# Editing a minibinder against an archaeal ASCH domain

An isoleucine in a loop of the target offers both a greasy side chain to lean on and a backbone open to hydrogen bonding. The target is an ASCH domain-containing protein from Archaea, and the binder is a helical protein of 87 residues. All structures here are modeled, so every effect on binding is a prediction rather than a measurement.

Target sequence: MERINFDSEFVERIINGEKITTVRRGIKSYPVGRIVELTANGERFALAKVKKVVVKRVRELTDEDAIRDGFKSREELISALKRIYGDIRDDEFVTVVHFEVVK

Starting binder: GEEEEEEAEDQELLVRLLKKLTFKQKRILVKRSGMSANTLHVVFQAIGFSEKKSMKFIRKARKSGEFGAEDDEKVDRVIKLLKKILQ

This is the structural model for those sequences.
Amino acid sequence: MERINFDSEFVERIINGEKITTVRRGIKSYPVGRIVELTANGERFALAKVKKVVVKRVRELTDEDAIRDGFKSREELISALKRIYGDIRDDEFVTVVHFEVVK
Amino acid sequence: GEEEEEEAEDQELLVRLLKKLTFKQKRILVKRSGMSANTLHVVFQAIGFSEKKSMKFIRKARKSGEFGAEDDEKVDRVIKLLKKILQ
Repeated sequence: MERINFDSEFVERIINGEKITTVRRGIKSYPVGRIVELTANGERFALAKVKKVVVKRVRELTDEDAIRDGFKSREELISALKRIYGDIRDDEFVTVVHFEVVK
Repeated sequence: GEEEEEEAEDQELLVRLLKKLTFKQKRILVKRSGMSANTLHVVFQAIGFSEKKSMKFIRKARKSGEFGAEDDEKVDRVIKLLKKILQ
């Protein structure tokens, strides 16, 4: 079973339904329509269905993308991406994974 | 780091080369690559297909009656790069 790992800080937002996407640096493949394990610190905390996968450039991220990702605004999302990935540039690709927690 | 920059450069090269393929060549790539639909899906979006258009294109290309006897060196070079970068 494939796994998607998260920093521990996002676990509560995912469980609470506040975060229903994850934004990953680069062009990355995810199994649309399949169940994956959501993990933090090597431990599964949920199962989720991958609903859809969208590839776009950082500059194409919107406030709506940010809200789905558990942030208040595009600026908050971009700040988080820079904290996680370092100096990510606006012309880089990101992969937005939409997921639905199972139960 | 330096590894992440190299990966980004490789992905941009792949996107440039894939964009240059004709519609027919893109169909040949879908049929000949042996890549999963999930991998092709993200790659076609990177070249500008919408999420829905990417899925539809792949589905139609896989159902096409045309084959497969067509050799295309440009397509084969792109497939090789695709497999290197997005295994």

The binder's first helix lies along the target's Arg25, Ile27, Arg57 and Phe93. Its third helix spans the target's loop from Ile27 to Val32 and strand from Val53 to Val55, and its fourth reaches that strand's Lys52 and Val54. Each trial edits the parent, the best design so far.

Trial 1. The binder is changed by glutamine 11 to phenylalanine and glutamate 12 to aspartate, and predicted binding suffers. The ring at position 11 touches the target's Ile27 and Phe93 but cannot keep glutamine's hydrogen bond to the Ile27 backbone. The shorter Asp12 loses the salt bridge to the target's Arg57. Either loss could matter.

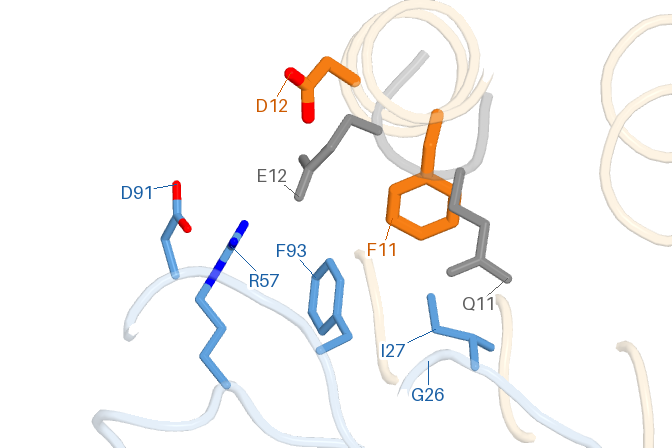
Glutamine 11 to phenylalanine and glutamate 12 to aspartate by the target's Ile27, Arg57 and Phe93, with old side chains gray, new ones orange and target residues blue. The close-ups each come from a single predicted structure, whose polar contacts are dashed; a bond that most other predictions lack is treated as absent in the text.

Trial 2. Alanine 46 to aspartate with glutamate 51 to arginine, against the parent: much weaker in the prediction. The variant has no reliable placement, so only the old contacts can guide us. Binder Ala46 rests on the target's Ile27 and Phe93, a poor setting for a charge, and Arg51 would bring positive charge toward the target's Lys52.

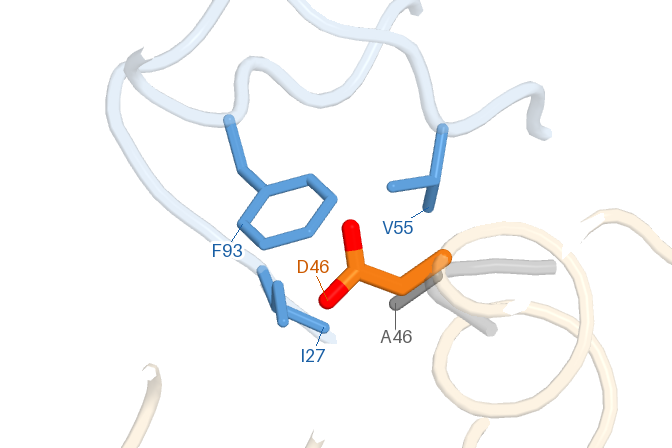
Alanine 46 to aspartate, overlaid on the parent's pose, by the target's Ile27, Val55 and Phe93.

Trial 3. According to the prediction, the variant with asparagine 38 to lysine and glutamate 51 to glutamine binds far worse than the parent. Binder Lys38 finds a salt bridge to the target's Glu2 but gives up the hydrogen bond to the backbone of its Val32. Binder Gln51 keeps the target's Lys52 and loses Val54. The new bridge apparently cannot make up for these losses.

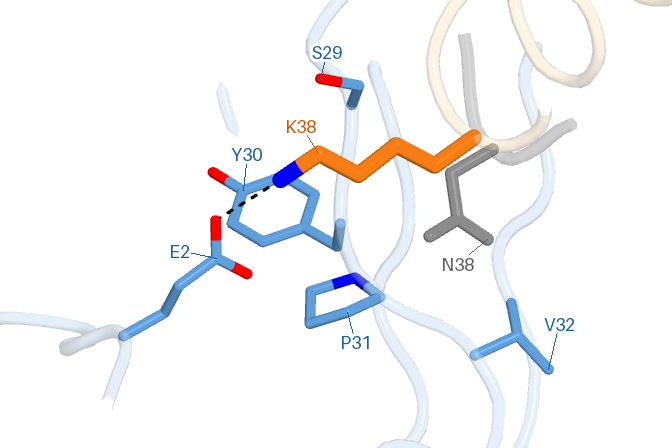
Asparagine 38 to lysine by the target's Glu2, Tyr30, Pro31 and Val32.

Trial 4. With glutamine 11 to isoleucine and glutamine 45 to valine, predicted engagement of the target falls sharply. No dependable pose emerges. In the parent, Gln11 bonds to the target's backbone at Ile27, and Gln45 does so at Val53 and Val55. Hydrocarbon side chains can do neither job, which may explain the result.

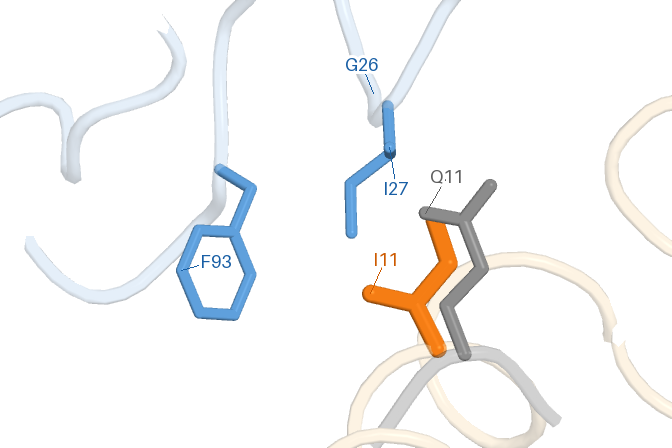
Glutamine 11 to isoleucine by the target's Gly26, Ile27 and Phe93.

Trial 5. Judged against the parent, glutamate 4 to tryptophan with glutamine 11 to phenylalanine confers diminished predicted binding. Binder Trp4 lies against the target's Arg25 where a salt bridge used to be, and Phe11 again loses the bond to the target's Ile27 backbone. Ring contact seems a poor exchange for these polar links.

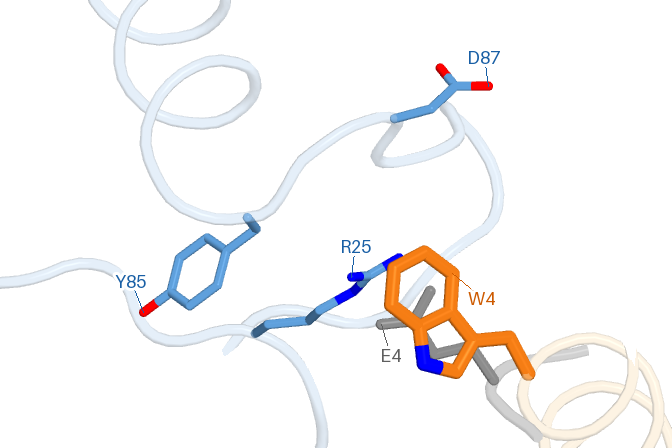
Glutamate 4 to tryptophan by the target's Arg25, with the old binder overlaid on the new pose.

Trial 6. Carrying alanine 8 to arginine and asparagine 38 to aspartate, the modeled complex appears more stable than the parent's. Binder Ala8 had no lasting contact, whereas Arg8 forms a salt bridge with the target's Glu92, despite sitting near its Arg25. Binder Asp38 keeps asparagine's hold on the target's Tyr30, Pro31 and Val32 backbone and adds a bridge to Arg34. The binder's His41 also gains a bond to the target's Val53 backbone, while Thr39 lets go of the target's Ser29. The credit cannot be divided, and both edits pass into the new parent.

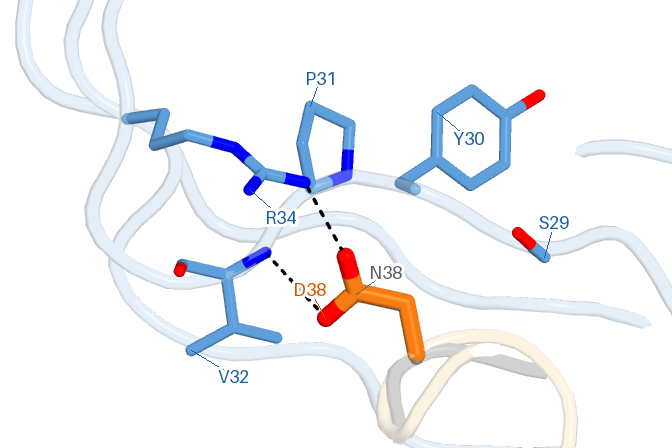
Asparagine 38 to aspartate by the target's Tyr30, Pro31, Val32 and Arg34.

Trial 7. The edits are glutamate 4 to aspartate and glutamine 45 to glutamate, and what follows is an impairment of predicted binding. Binder Asp4 does pair with the target's Arg25. Glu45, however, keeps the bond to the target's Val55 backbone but not to Val53. An amide both donates and accepts hydrogen bonds, while a carboxylate only accepts, so glutamine probably fits this strand edge better.

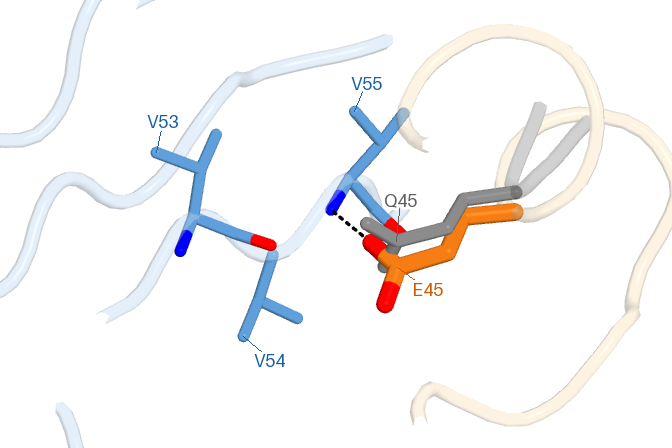
Glutamine 45 to glutamate by the target's Val53, Val54 and Val55.

Trial 8. Glutamine 45 to phenylalanine with glutamate 51 to aspartate, compared with the parent: predicted to be far weaker. Binder Phe45 still covers the target's Val54 and Val55 but makes no hydrogen bond to the strand. The shorter Asp51 drops away from the target's Lys52 and Val54. Simply covering the strand seems insufficient.

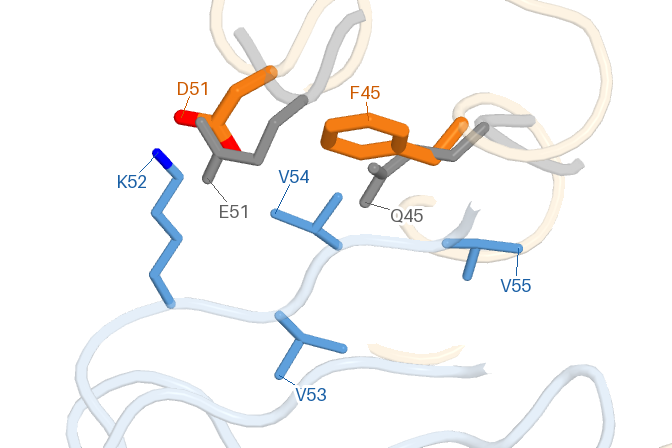
Glutamine 45 to phenylalanine and glutamate 51 to aspartate along the target's Lys52 to Val55.

Trial 9. The variant with aspartate 38 to glutamate and valine 42 to isoleucine is predicted to bind much worse than the parent. Binder Glu38 retains the bond to the target's Val32 but loses Tyr30 and Arg34. Binder Ile42 trades the target's Ile27 and Lys28 for Val53. The backbone bonds made by the binder's Gln11 and His41 also disappear, suggesting that the added bulk unsettles the fit.

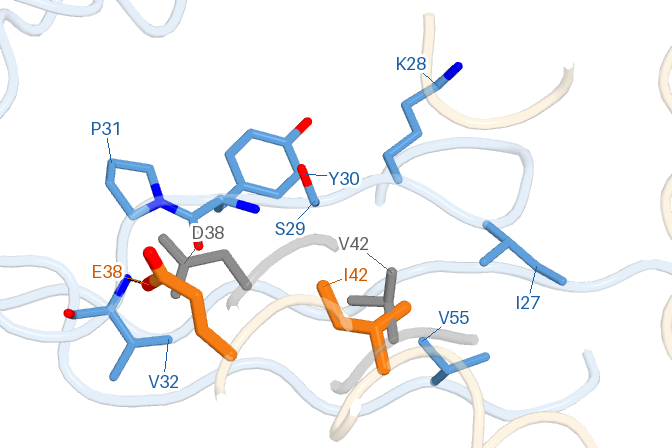
Valine 42 to isoleucine and aspartate 38 to glutamate by the target's Ile27 to Val32 loop and Val55.

Trial 10. Modeled engagement of the target wanes steeply with arginine 8 to asparagine and aspartate 38 to valine. Binder Asn8 only grazes the target's Glu92, and the salt bridge is gone. Binder Val38 still rests on the target's Tyr30 and Pro31, but has no polar group to offer the Val32 backbone or Arg34.

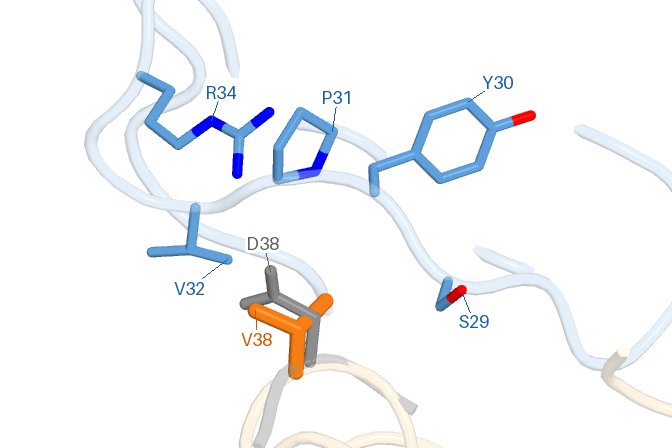
Aspartate 38 to valine by the target's Tyr30, Pro31, Val32 and Arg34.

Trial 11. Relative to the parent, glutamine 11 to glutamate with leucine 82 to threonine confers improved predicted binding. Binder Glu11 keeps the bond to the target's Ile27 backbone and now touches Gly26 too. An acid plausibly suits a loop flanked by Arg25 and Lys28. The binder's Glu7 and Leu86 newly engage that target lysine, though Asp38 loses the target's Arg34. Binder position 82 has no steady contact before or after, but an indirect contribution remains possible. Both edits are carried forward.

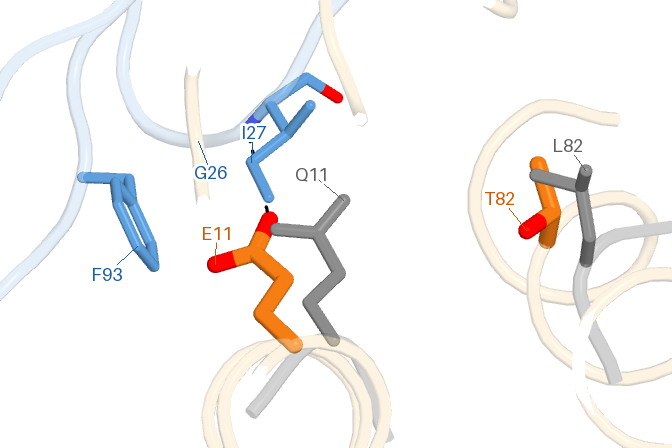
Glutamine 11 to glutamate and leucine 82 to threonine, with the target's Gly26, Ile27 and Phe93.

Trial 12. With leucine 17 to isoleucine and glutamate 51 to tyrosine, the modeled complex appears about as stable as the parent's. Binder position 17 stays off the interface. Tyr51 loses the target's Val54 but still lies against Lys52, so an acid seems dispensable here. The parent is retained.

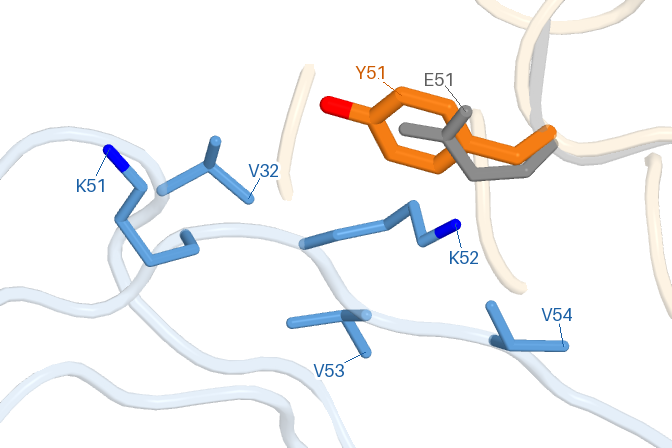
Glutamate 51 to tyrosine by the target's Val32, Lys52 and Val54.

Trial 13. The binder receives valine 15 to lysine and leucine 86 to asparagine, and predicted binding is severely impaired. Binder Val15 lay against the target's Phe93, whereas Lys15 puts a positive charge near its Arg57. Binder Leu86 covered the target's Ile27, Lys28 and Ser29, a stretch Asn86 merely brushes. Lost nonpolar contact and repulsion may both contribute.

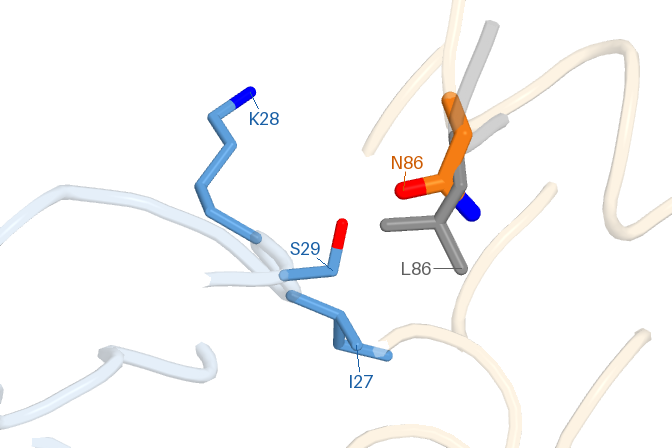
Leucine 86 to asparagine by the target's Ile27, Lys28 and Ser29.

Trial 14. Threonine 39 to glutamate with glutamate 51 to tyrosine, against the parent: roughly equivalent in the prediction. Binder position 39 hardly reaches the target's Ser29 with either side chain, and Tyr51 again holds on to the target's Lys52. Neither edit is kept.

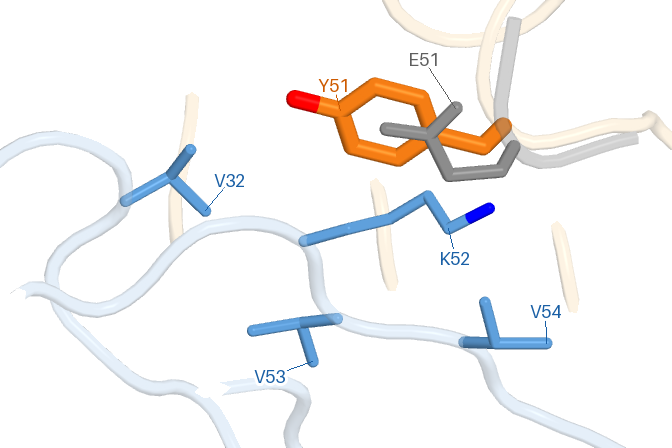
Glutamate 51 to tyrosine by the target's Lys52, Val53 and Val54.

Trial 15. According to the prediction, the variant with glutamate 4 to aspartate and glutamine 45 to histidine binds worse than the parent. Binder Asp4 keeps the salt bridge to the target's Arg25 but no longer lies against it. Binder His45 bonds to the target's Val55 and misses Val53, as Glu45 did. Both of those variants carry Asp4, so its share is unresolved.

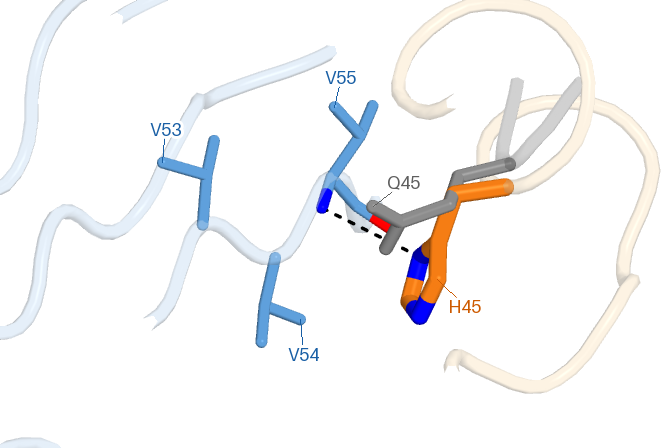
Glutamine 45 to histidine by the target's Val53, Val54 and Val55.

Trial 16. Predicted engagement weakens with glutamate 11 to tyrosine and aspartate 38 to glutamate. Binder Tyr11 keeps the bond to the target's Ile27 and adds contact with Phe93, but removes a negative charge beside a basic loop. Binder Glu38 reaches the target's Arg34 and loses the Val32 backbone bond. The binder's Glu7 also parts from the target's Lys28, so several causes are possible.

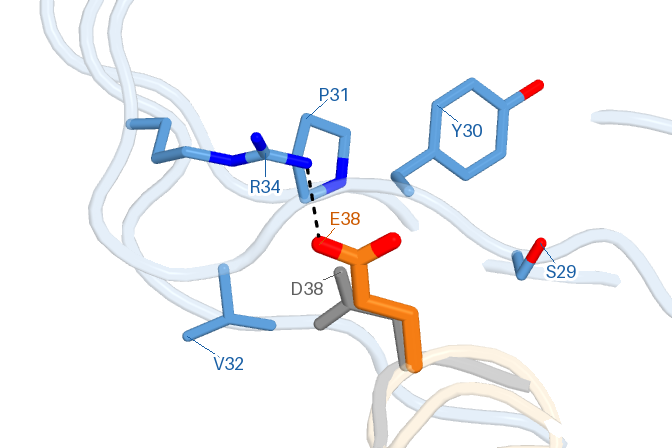
Aspartate 38 to glutamate by the target's Tyr30, Pro31, Val32 and Arg34.

Trial 17. Judged against the parent, glutamate 4 to serine with alanine 46 to histidine confers greatly diminished predicted binding. Binder Ser4, short and uncharged, loses the salt bridge to the target's Arg25. Binder His46 touches the target's Ile27 and Phe93 just as alanine did. The contacts show no fault there, although a polar ring may suit that spot poorly.

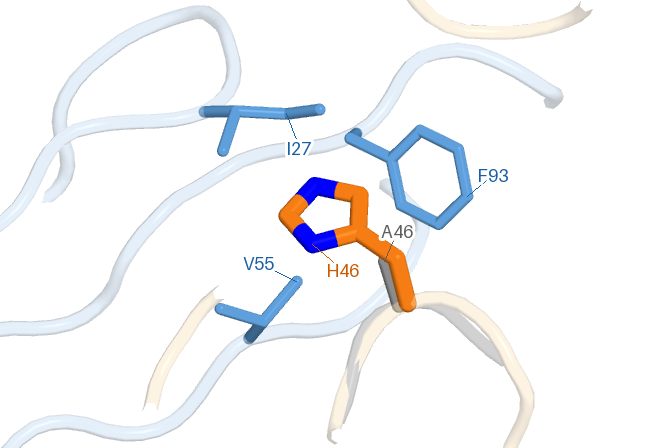
Alanine 46 to histidine by the target's Ile27, Val55 and Phe93.

Trial 18. Carrying arginine 8 to glutamate and valine 42 to aspartate, the modeled complex appears far less stable than the parent's. Its pose is too uncertain to read. In the parent, Val42 nestles among the target's Ile27, Lys28, Ser29 and Val55, where burying a carboxylate would probably be costly. Binder Glu8 could also repel the target's Glu92.

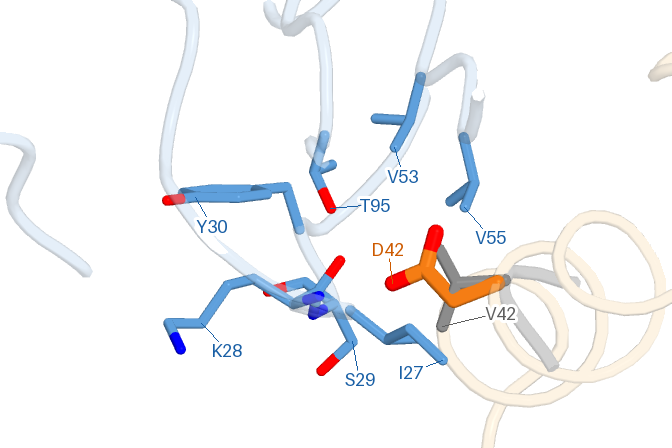
Valine 42 to aspartate, overlaid on the parent's pose, by the target's Ile27, Lys28, Ser29 and Val55.

Trial 19. The binder is changed by glycine 1 to serine and lysine 56 to alanine, with no net effect on predicted binding. Neither position makes lasting contact with the target before or after, and the parent stays.

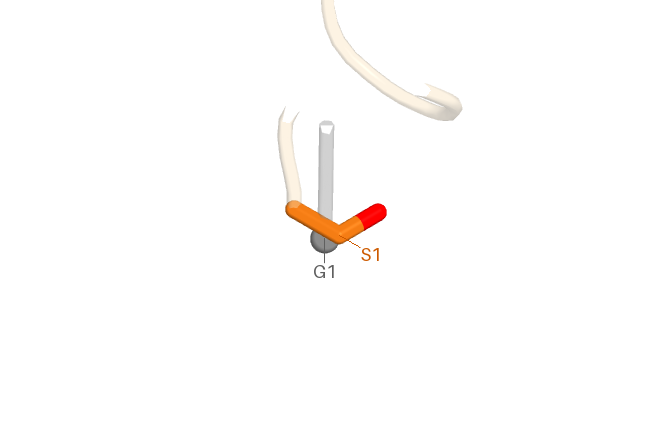
Glycine 1 to serine, with no target residue near enough to draw.

The best design overall comes from trial 11. It carries alanine 8 to arginine, glutamine 11 to glutamate, asparagine 38 to aspartate and leucine 82 to threonine. It is predicted to bind better than the start, and its interface is modeled with confidence.

Final binder: GEEEEEEREDEELLVRLLKKLTFKQKRILVKRSGMSADTLHVVFQAIGFSEKKSMKFIRKARKSGEFGAEDDEKVDRVIKLTKKILQ

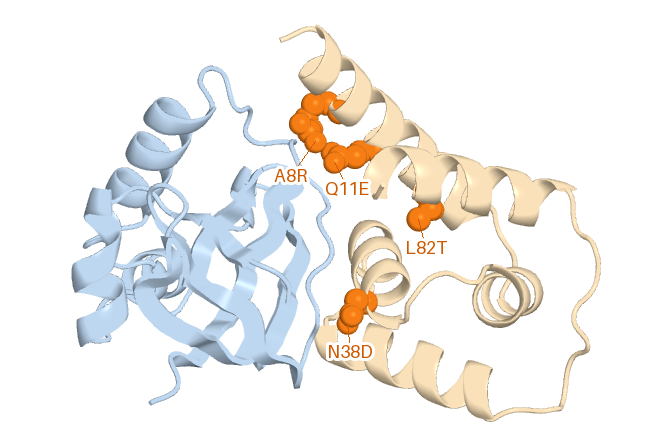
The final complex, with the target pale blue, the binder pale orange and side chains that differ from the start as orange spheres.

What does this target want? Because the edits come in pairs, preferences at single positions are inferences. The predictions favor polar side chains that meet the target's exposed backbone: binder Glu11 at Ile27, Asp38 at Val32, His41 at Val53, and Gln45 at Val53 and Val55. Between these they favor a small nonpolar center, with binder Val42 and Ala46 on the target's Ile27, backed by binder Val15 on Phe93 and Leu86 on the loop.

Around the rim, the favored design sets binder Glu4, Glu7 and Glu12 against the target's Arg25, Lys28 and Arg57, and binder Arg8 against Glu92. Binder position 51 tolerates glutamate or tyrosine, and the edits at 1, 17, 39 and 56 make little predicted difference. The predictions argue against charge or extra bulk at binder positions 42 and 46, a positive charge at 15, replacing Gln45, and trading backbone hydrogen bonds for nonpolar contact.